Student: The target is ComF operon protein 2 from bacterium 1XD42-8, possibly just one domain: MRPYRNVMELLVEQQLDAMAPTLHCCMCPICRNDVIAYALNQLPPHYVVSDQGELYLKVMALDSQPATDLITAITLAVRVVSAKPRHPAQPPLTPPQAAFASDLPPTI

The starting nanobody, numbered sequentially like the target, is: QVQLVESGGGLVQAEGSLRLSCLVSGDIDVLVNIGWYRQAPGKQREFVARIYLFGQTEYADSVRGRFTISKDNSKKTLYLQMGSLQPEDTAVYYCRLLDYEDYWGQGTQVTVSS

Folding the sequences together gives this model.
Amino acid sequence: MRPYRNVMELLVEQQLDAMAPTLHCCMCPICRNDVIAYALNQLPPHYVVSDQGELYLKVMALDSQPATDLITAITLAVRVVSAKPRHPAQPPLTPPQAAFASDLPPTI
Amino acid sequence: QVQLVESGGGLVQAEGSLRLSCLVSGDIDVLVNIGWYRQAPGKQREFVARIYLFGQTEYADSVRGRFTISKDNSKKTLYLQMGSLQPEDTAVYYCRLLDYEDYWGQGTQVTVSS
Repeated sequence: MRPYRNVMELLVEQQLDAMAPTLHCCMCPICRNDVIAYALNQLPPHYVVSDQGELYLKVMALDSQPATDLITAITLAVRVVSAKPRHPAQPPLTPPQAAFASDLPPTI
Repeated sequence: QVQLVESGGGLVQAEGSLRLSCLVSGDIDVLVNIGWYRQAPGKQREFVARIYLFGQTEYADSVRGRFTISKDNSKKTLYLQMGSLQPEDTAVYYCRLLDYEDYWGQGTQVTVSS
């Protein structure tokens, strides 16, 4: 099957994962997906259909301005998502976390 | 808690010009992904133009070269400068802000007579 894909999804995911150990924010699946989606919406997409096209865009993303824009979009996304978390106290609707996790979210 | 209010629509003759404005109010510090859509009678809503956080723009092919999108972060205002208007540009024009939530304005009517 011929996949077309937005290379920015990969770049945002990889950059967020690289930043995550130094971020002091919630990285649960809900928050992580919200951060990724928000950041992606602030950046123009770059669609490719081939591995050669993907490699070309990844190399171009190493320039200082595109790299700075990527980090800035993610930083804004983290601030926005952290200020408005979508996981209020709703314990029955967090089954993978609520069923077997002993940790409770901090007060917030 | 974000509101979008469009203005600047009206009746104009073909080849004329209009400038639409969209004022964004509420809890937002910077204009993020924001743009214009339009809906003609009996048709589905279609994309017109958008401007991303860092200023990159995209246009529908039908308006490229005739319409210019811009924003003013200090005024929290999005603009659409429409030139060389044709009767097929007749539609209700909507402002859309793609923040954490997806916000839409009420629309402003643009009518282009031949």

How does it sit?

Tutor: Its CDR1 residues Val32 and Asn33 meet the target's Asn41 and Gln42. In CDR2, Tyr52 lies along the target's Gln42, Leu43 and Pro44, while Phe54 reaches Leu43, Asp69 and Thr72. CDR3 covers the target helix bearing Asp34 and Tyr38. All structures and outcomes here are computed, with no experimental check.

Student: Weaker or stronger: the binder with Leu53Gln and Asp99Glu?

Tutor: Stronger, by prediction, so this becomes the running best. Gln53 keeps the backbone hydrogen bond to the target's Gln42. Glu99 gives up a hydrogen bond to the target's Tyr38 but bonds to Asn41 through its backbone. Other contacts come and go, and neither swap can be credited alone.

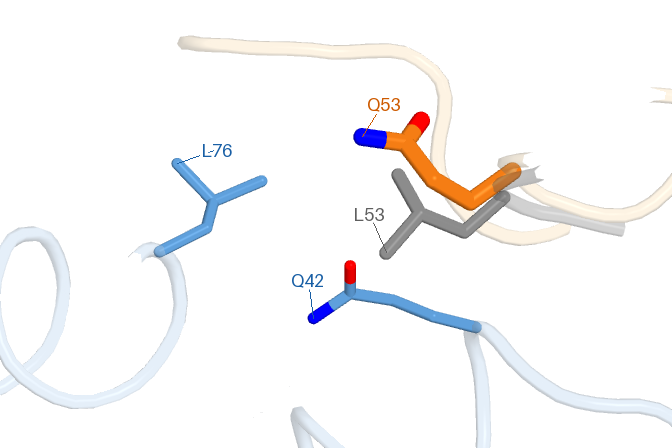
Leu53Gln near the target's Gln42 and Leu76, old binder overlaid on the new pose, with the old side chain gray, the new orange and target residues blue. Each close-up shows one of several predicted models, with close polar atoms joined by dashes; some don't hold up in repeat predictions, and the text doesn't count them.

Student: Are Asn33Arg and Leu98Phe likely to harm binding?

Tutor: Yes, likely harmful, so both are dropped. Asn33 hydrogen-bonds to the backbone of the target's Asn41. Arg33 still bonds to that residue and Phe98 still touches it, so the contacts don't explain the loss.

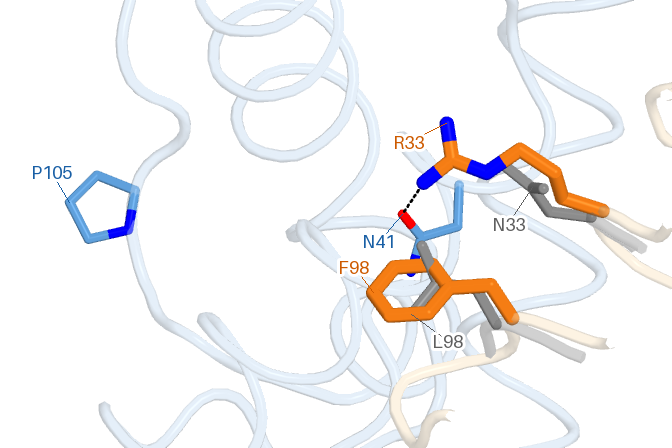
Asn33Arg and Leu98Phe with the target's Asn41 and Pro105.

Student: Might the Leu98Arg, Glu99Asp variant be expected to bind more poorly?

Tutor: No; binding should be similar, and the running best stays. Arg98 only grazes the target's Asn41, suggesting that leucine's contact there matters little. Asp99 keeps glutamate's contacts.

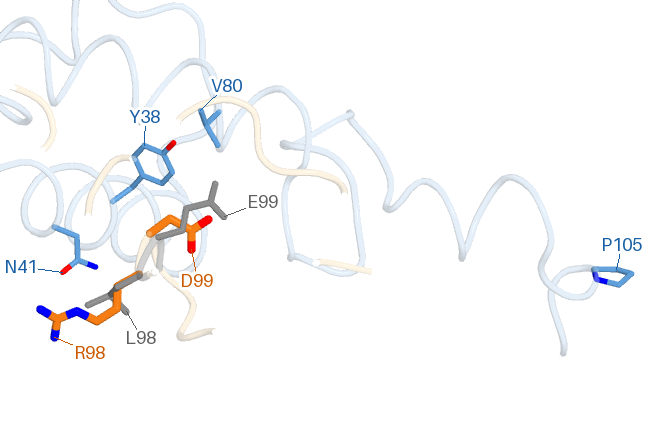
Leu98Arg and Glu99Asp near the target's Tyr38 and Asn41.

Student: Weaker or stronger with Tyr52Arg and Phe54Asp?

Tutor: Much weaker, as modelled, and not kept. No reliable pose emerges. The two rings covered the target's Leu43, Pro44 and Ala73, a nonpolar surface that charges probably suit badly. Asp54 could also repel the target's Asp69.

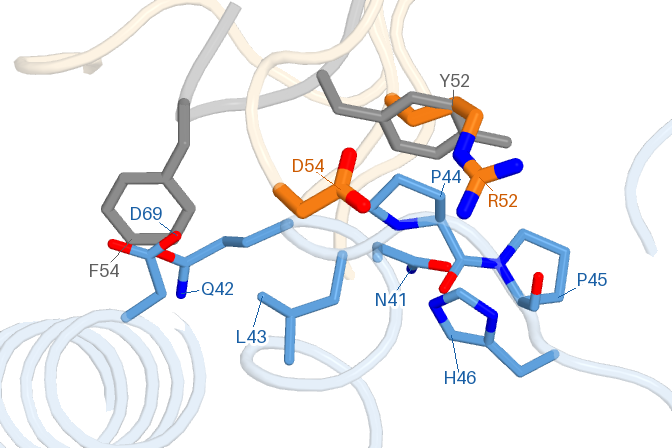
Tyr52Arg and Phe54Asp overlaid on the earlier pose, near the target's Leu43, Pro44 and Asp69.

Student: Are Phe54Leu and Leu98Asn likely to be harmful?

Tutor: Yes, likely very harmful, so they are discarded. The binder's placement becomes uncertain. Leucine is hydrophobic too, but may not replace the ring's broad contact with the target's Leu43, Thr72 and Ala73. Asn98 could share the blame.

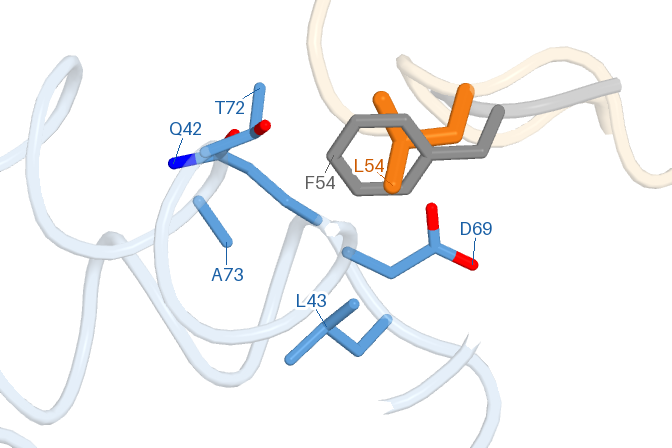
Phe54Leu with the target's Leu43, Asp69, Thr72 and Ala73.

Student: Might Leu98Val with Asp102Thr bind more poorly?

Tutor: No; predicted binding is similar, and neither is adopted. The smaller Val98 still reaches the target's Asn41, and binder position 102 has no lasting contact either way.

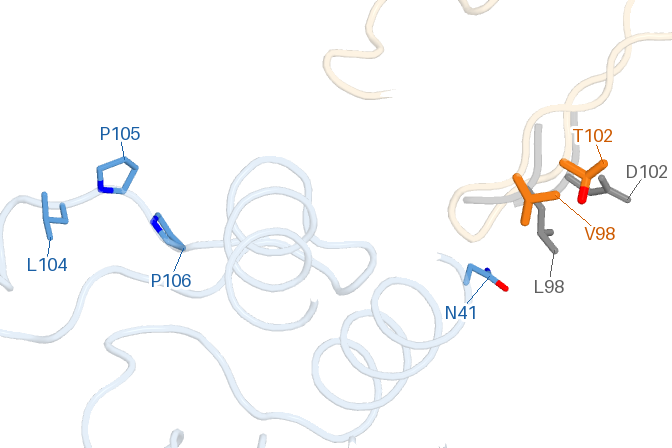
Leu98Val and Asp102Thr with the target's Asn41 and Pro105.

Student: Weaker or stronger with Tyr52Val and Arg96Met?

Tutor: Predicted far weaker, so both go. There is no dependable pose. Valine is probably too short to span the target from Gln42 to Pro45 as tyrosine does. Arg96 has no steady target contact, but might support the binder's own loop.

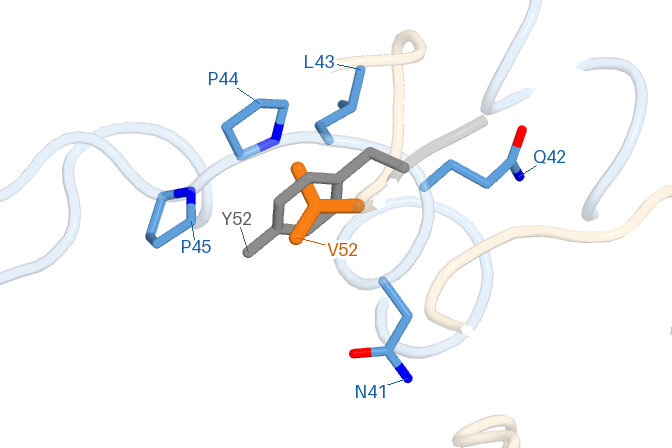
Tyr52Val overlaid on the earlier pose, beside the target's Gln42 through Pro45.

Student: Are Val32Ile and Tyr100Ile likely to hurt?

Tutor: No, likely beneficial, and both join the running best. Ile32 brings an extra carbon to the same target partners, Tyr38 and Gln42. Tyr100 touched the target's Tyr38, Val81 and Arg86, whereas Ile100 rests against Asp34 and Tyr38. Aliphatic side chains may fit this helix face more snugly, though either swap could be responsible.

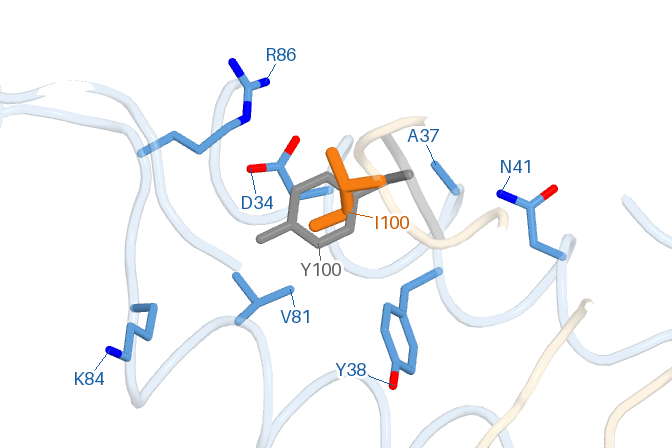
Tyr100Ile among the target's Asp34, Tyr38, Val81 and Arg86.

Student: Might Asp27Gly with Asn33Val bind more poorly?

Tutor: Yes, much poorer binding is expected, so they are left behind. No trustworthy pose is found. Glycine cannot make Asp27's salt bridge to the target's Lys84, and valine's side chain cannot hydrogen-bond to the target's Asn41. Either loss may matter.

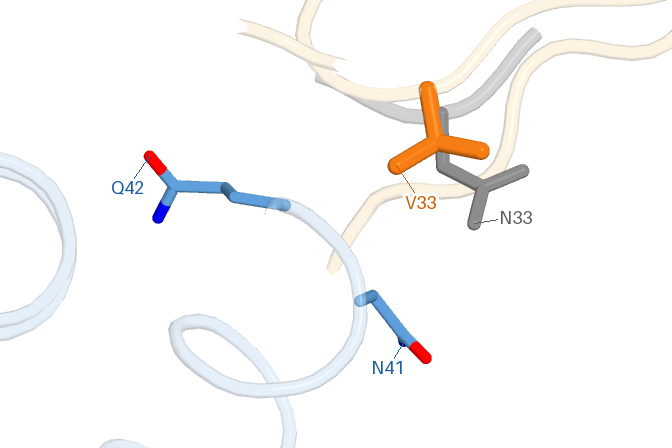
Asn33Val beside the target's Asn41 and Gln42.

Student: Weaker or stronger with Tyr52Asn and Gln53His?

Tutor: Far weaker by prediction, and not retained. The pose is unresolved. Histidine could in principle keep the backbone bond to the target's Gln42, so suspicion falls on losing the ring over the target's Leu43 and Pro44.

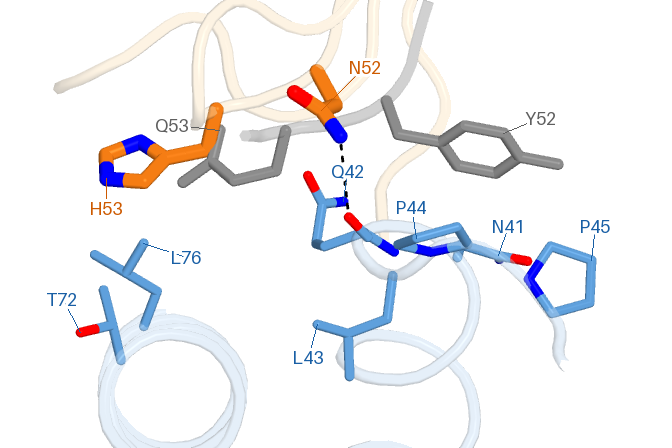
Tyr52Asn and Gln53His near the target's Gln42, Leu43 and Pro44.

Student: Are Ile100Leu and Asp102Ser likely to be harmful?

Tutor: No, likely beneficial, making a new running best. Leu100 keeps the target's Asp34 and Tyr38 and adds Ala37, while Glu99 gains a hydrogen bond to Tyr38. Leucine branches farther from the backbone, which may improve the fit. Ser102 makes no steady contact, but could help indirectly.

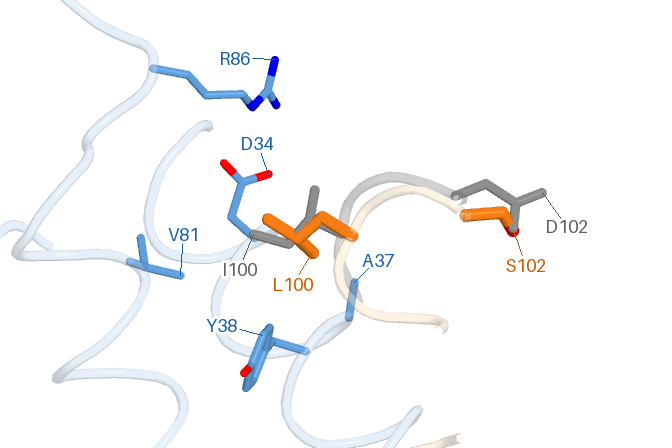
Ile100Leu and Asp102Ser with the target's Asp34, Ala37 and Tyr38.

Student: Might Phe54Tyr with Glu99Leu bind more poorly?

Tutor: Yes, far poorer binding is expected; the running best stands. Tyr54 hydrogen-bonds to the backbone of the target's Ala73 instead of nestling against it, and burying a hydroxyl may be costly. Leu99 cannot hydrogen-bond to the target's Tyr38, and Asp27's salt bridge also disappears.

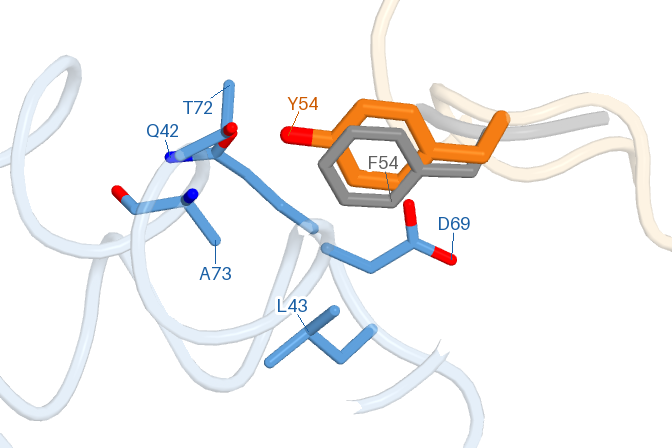
Phe54Tyr with the target's Leu43, Thr72 and Ala73.

Student: Weaker or stronger with Phe54Gly and Leu98Glu?

Tutor: Much weaker in the prediction, so neither stays. Gly54 loses the target's Leu43, Asp69, Thr72 and Ala73, and Glu98 merely brushes the target's Asn41. Since position 98 tolerated other swaps, the missing ring is the likelier cause.

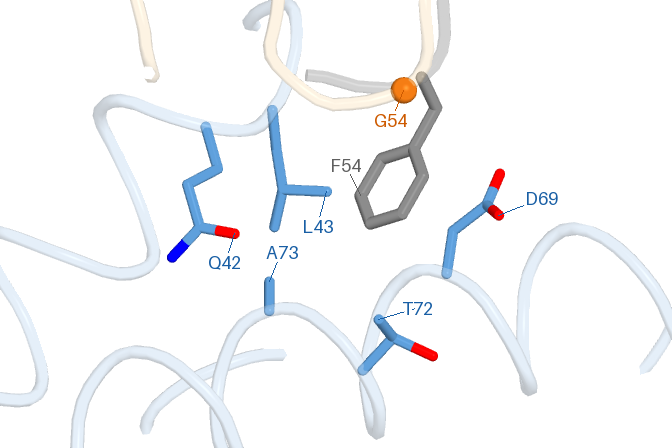
Phe54Gly with the target's Gln42, Leu43, Thr72 and Ala73.

Student: Are Ile32Phe and Phe54Met likely to do harm?

Tutor: Yes, likely severe harm, and they are set aside. No convincing pose forms. Phe32 may crowd the target's Tyr38 and Gln42, while flexible methionine may be a poor substitute for a flat ring against the target's Leu43.

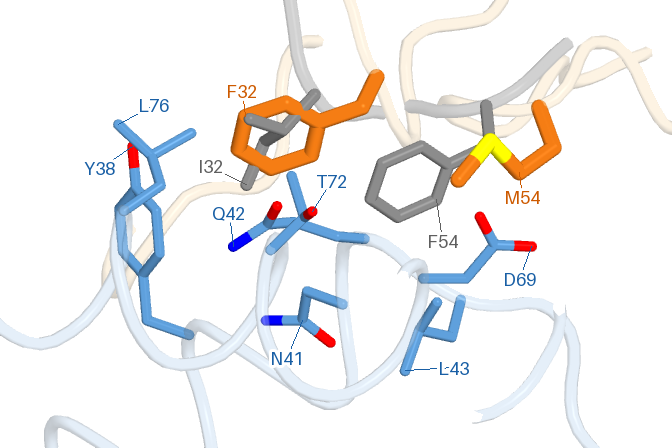
Ile32Phe and Phe54Met near the target's Tyr38, Gln42 and Leu43.

Student: Might Ile32Leu with Gln53Phe bind more poorly?

Tutor: Yes, it should bind far more poorly, so it is passed over. Leu32 keeps isoleucine's partners. Phe53 reaches the target's Leu76 but loses the backbone bond to Gln42. Tyr52 also leaves Gln42, and Glu99 loses its bond to the target's Tyr38. The binder may have shifted unfavorably, despite new backbone bonds from Asn33 and Leu98.

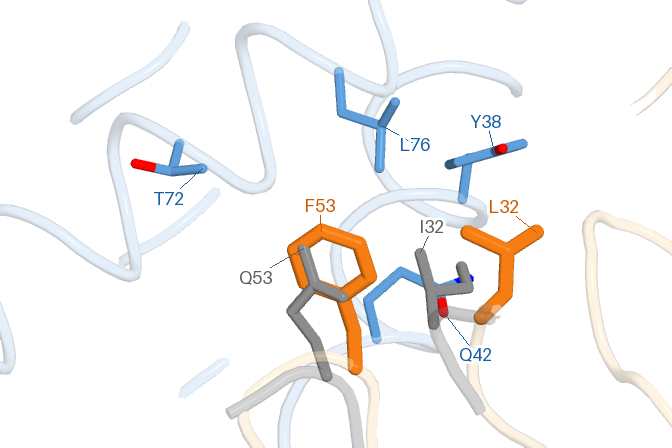
Ile32Leu and Gln53Phe near the target's Tyr38, Gln42 and Leu76, old binder overlaid on the new pose.

Student: Weaker or stronger with Asp27Glu and Glu99Met?

Tutor: Neither, as computed, so the running best is unchanged. Glu27 preserves the salt bridge to the target's Lys84. Met99 still lies against the target's Tyr38 and keeps the backbone bond to Asn41, so the lost hydrogen bond to Tyr38 seems dispensable.

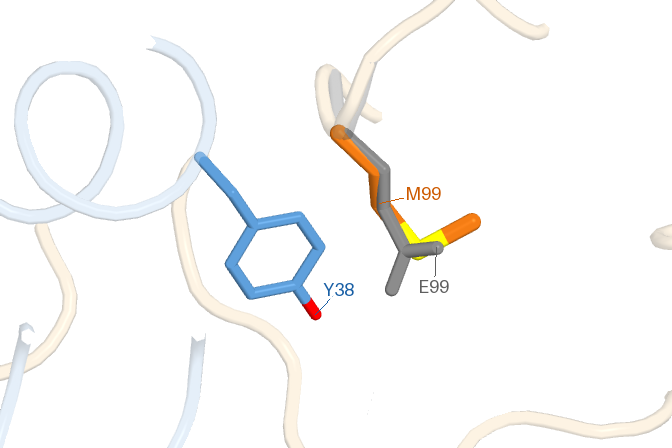
Glu99Met beside the target's Tyr38.

Student: Are Ile32Thr and Glu99Leu likely to be harmful?

Tutor: Yes, likely harmful, and both are dropped. The smaller, polar Thr32 loses the target's Tyr38. Leu99 makes the same contacts as the tolerated methionine, but Asp27's salt bridge vanishes, as in the other step with Leu99. Either swap could contribute.

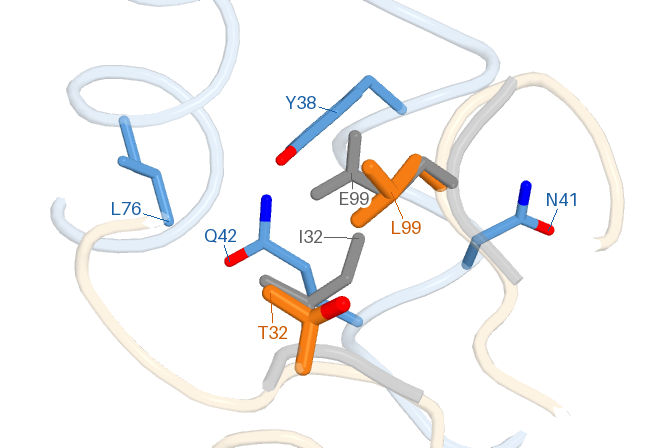
Ile32Thr and Glu99Leu near the target's Tyr38, Asn41 and Gln42.

Student: Which design is best overall?

Tutor: The one carrying Val32Ile, Leu53Gln, Asp99Glu, Tyr100Leu and Asp102Ser. It has a confidently modelled interface and is predicted to bind far better than the start: QVQLVESGGGLVQAEGSLRLSCLVSGDIDVLINIGWYRQAPGKQREFVARIYQFGQTEYADSVRGRFTISKDNSKKTLYLQMGSLQPEDTAVYYCRLLELESYWGQGTQVTVSS

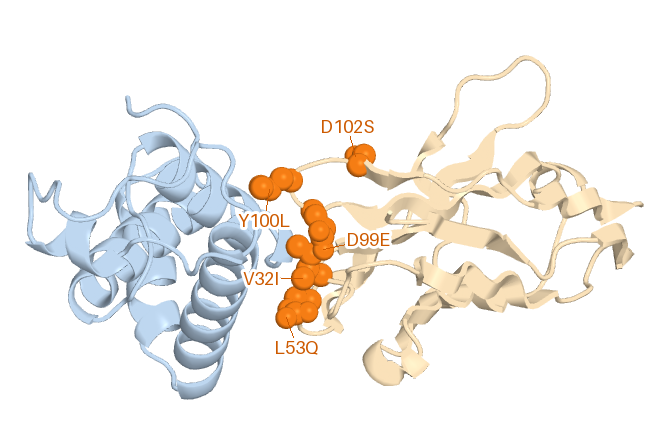
The final complex, target pale blue and binder pale orange, with side chains that differ from the start as orange spheres.

Student: What does this target want from a binder?

Tutor: With the caution that swaps came in pairs, the predictions favor Tyr52 and Phe54 covering the target's Leu43, Pro44 and Ala73. They favor medium aliphatic side chains, Ile32 and Leu100, against the target's Tyr38. Polar anchors complete the interface: an acid at binder position 27 for the target's Lys84, Asn33 for its Asn41, and the backbone of Gln53 for its Gln42. Binder positions 98, 99 and 102 allow some variety. The predictions argue against replacing either CDR2 ring, even Phe54 with tyrosine, against phenylalanine at 53, and against aromatic or polar side chains at 32.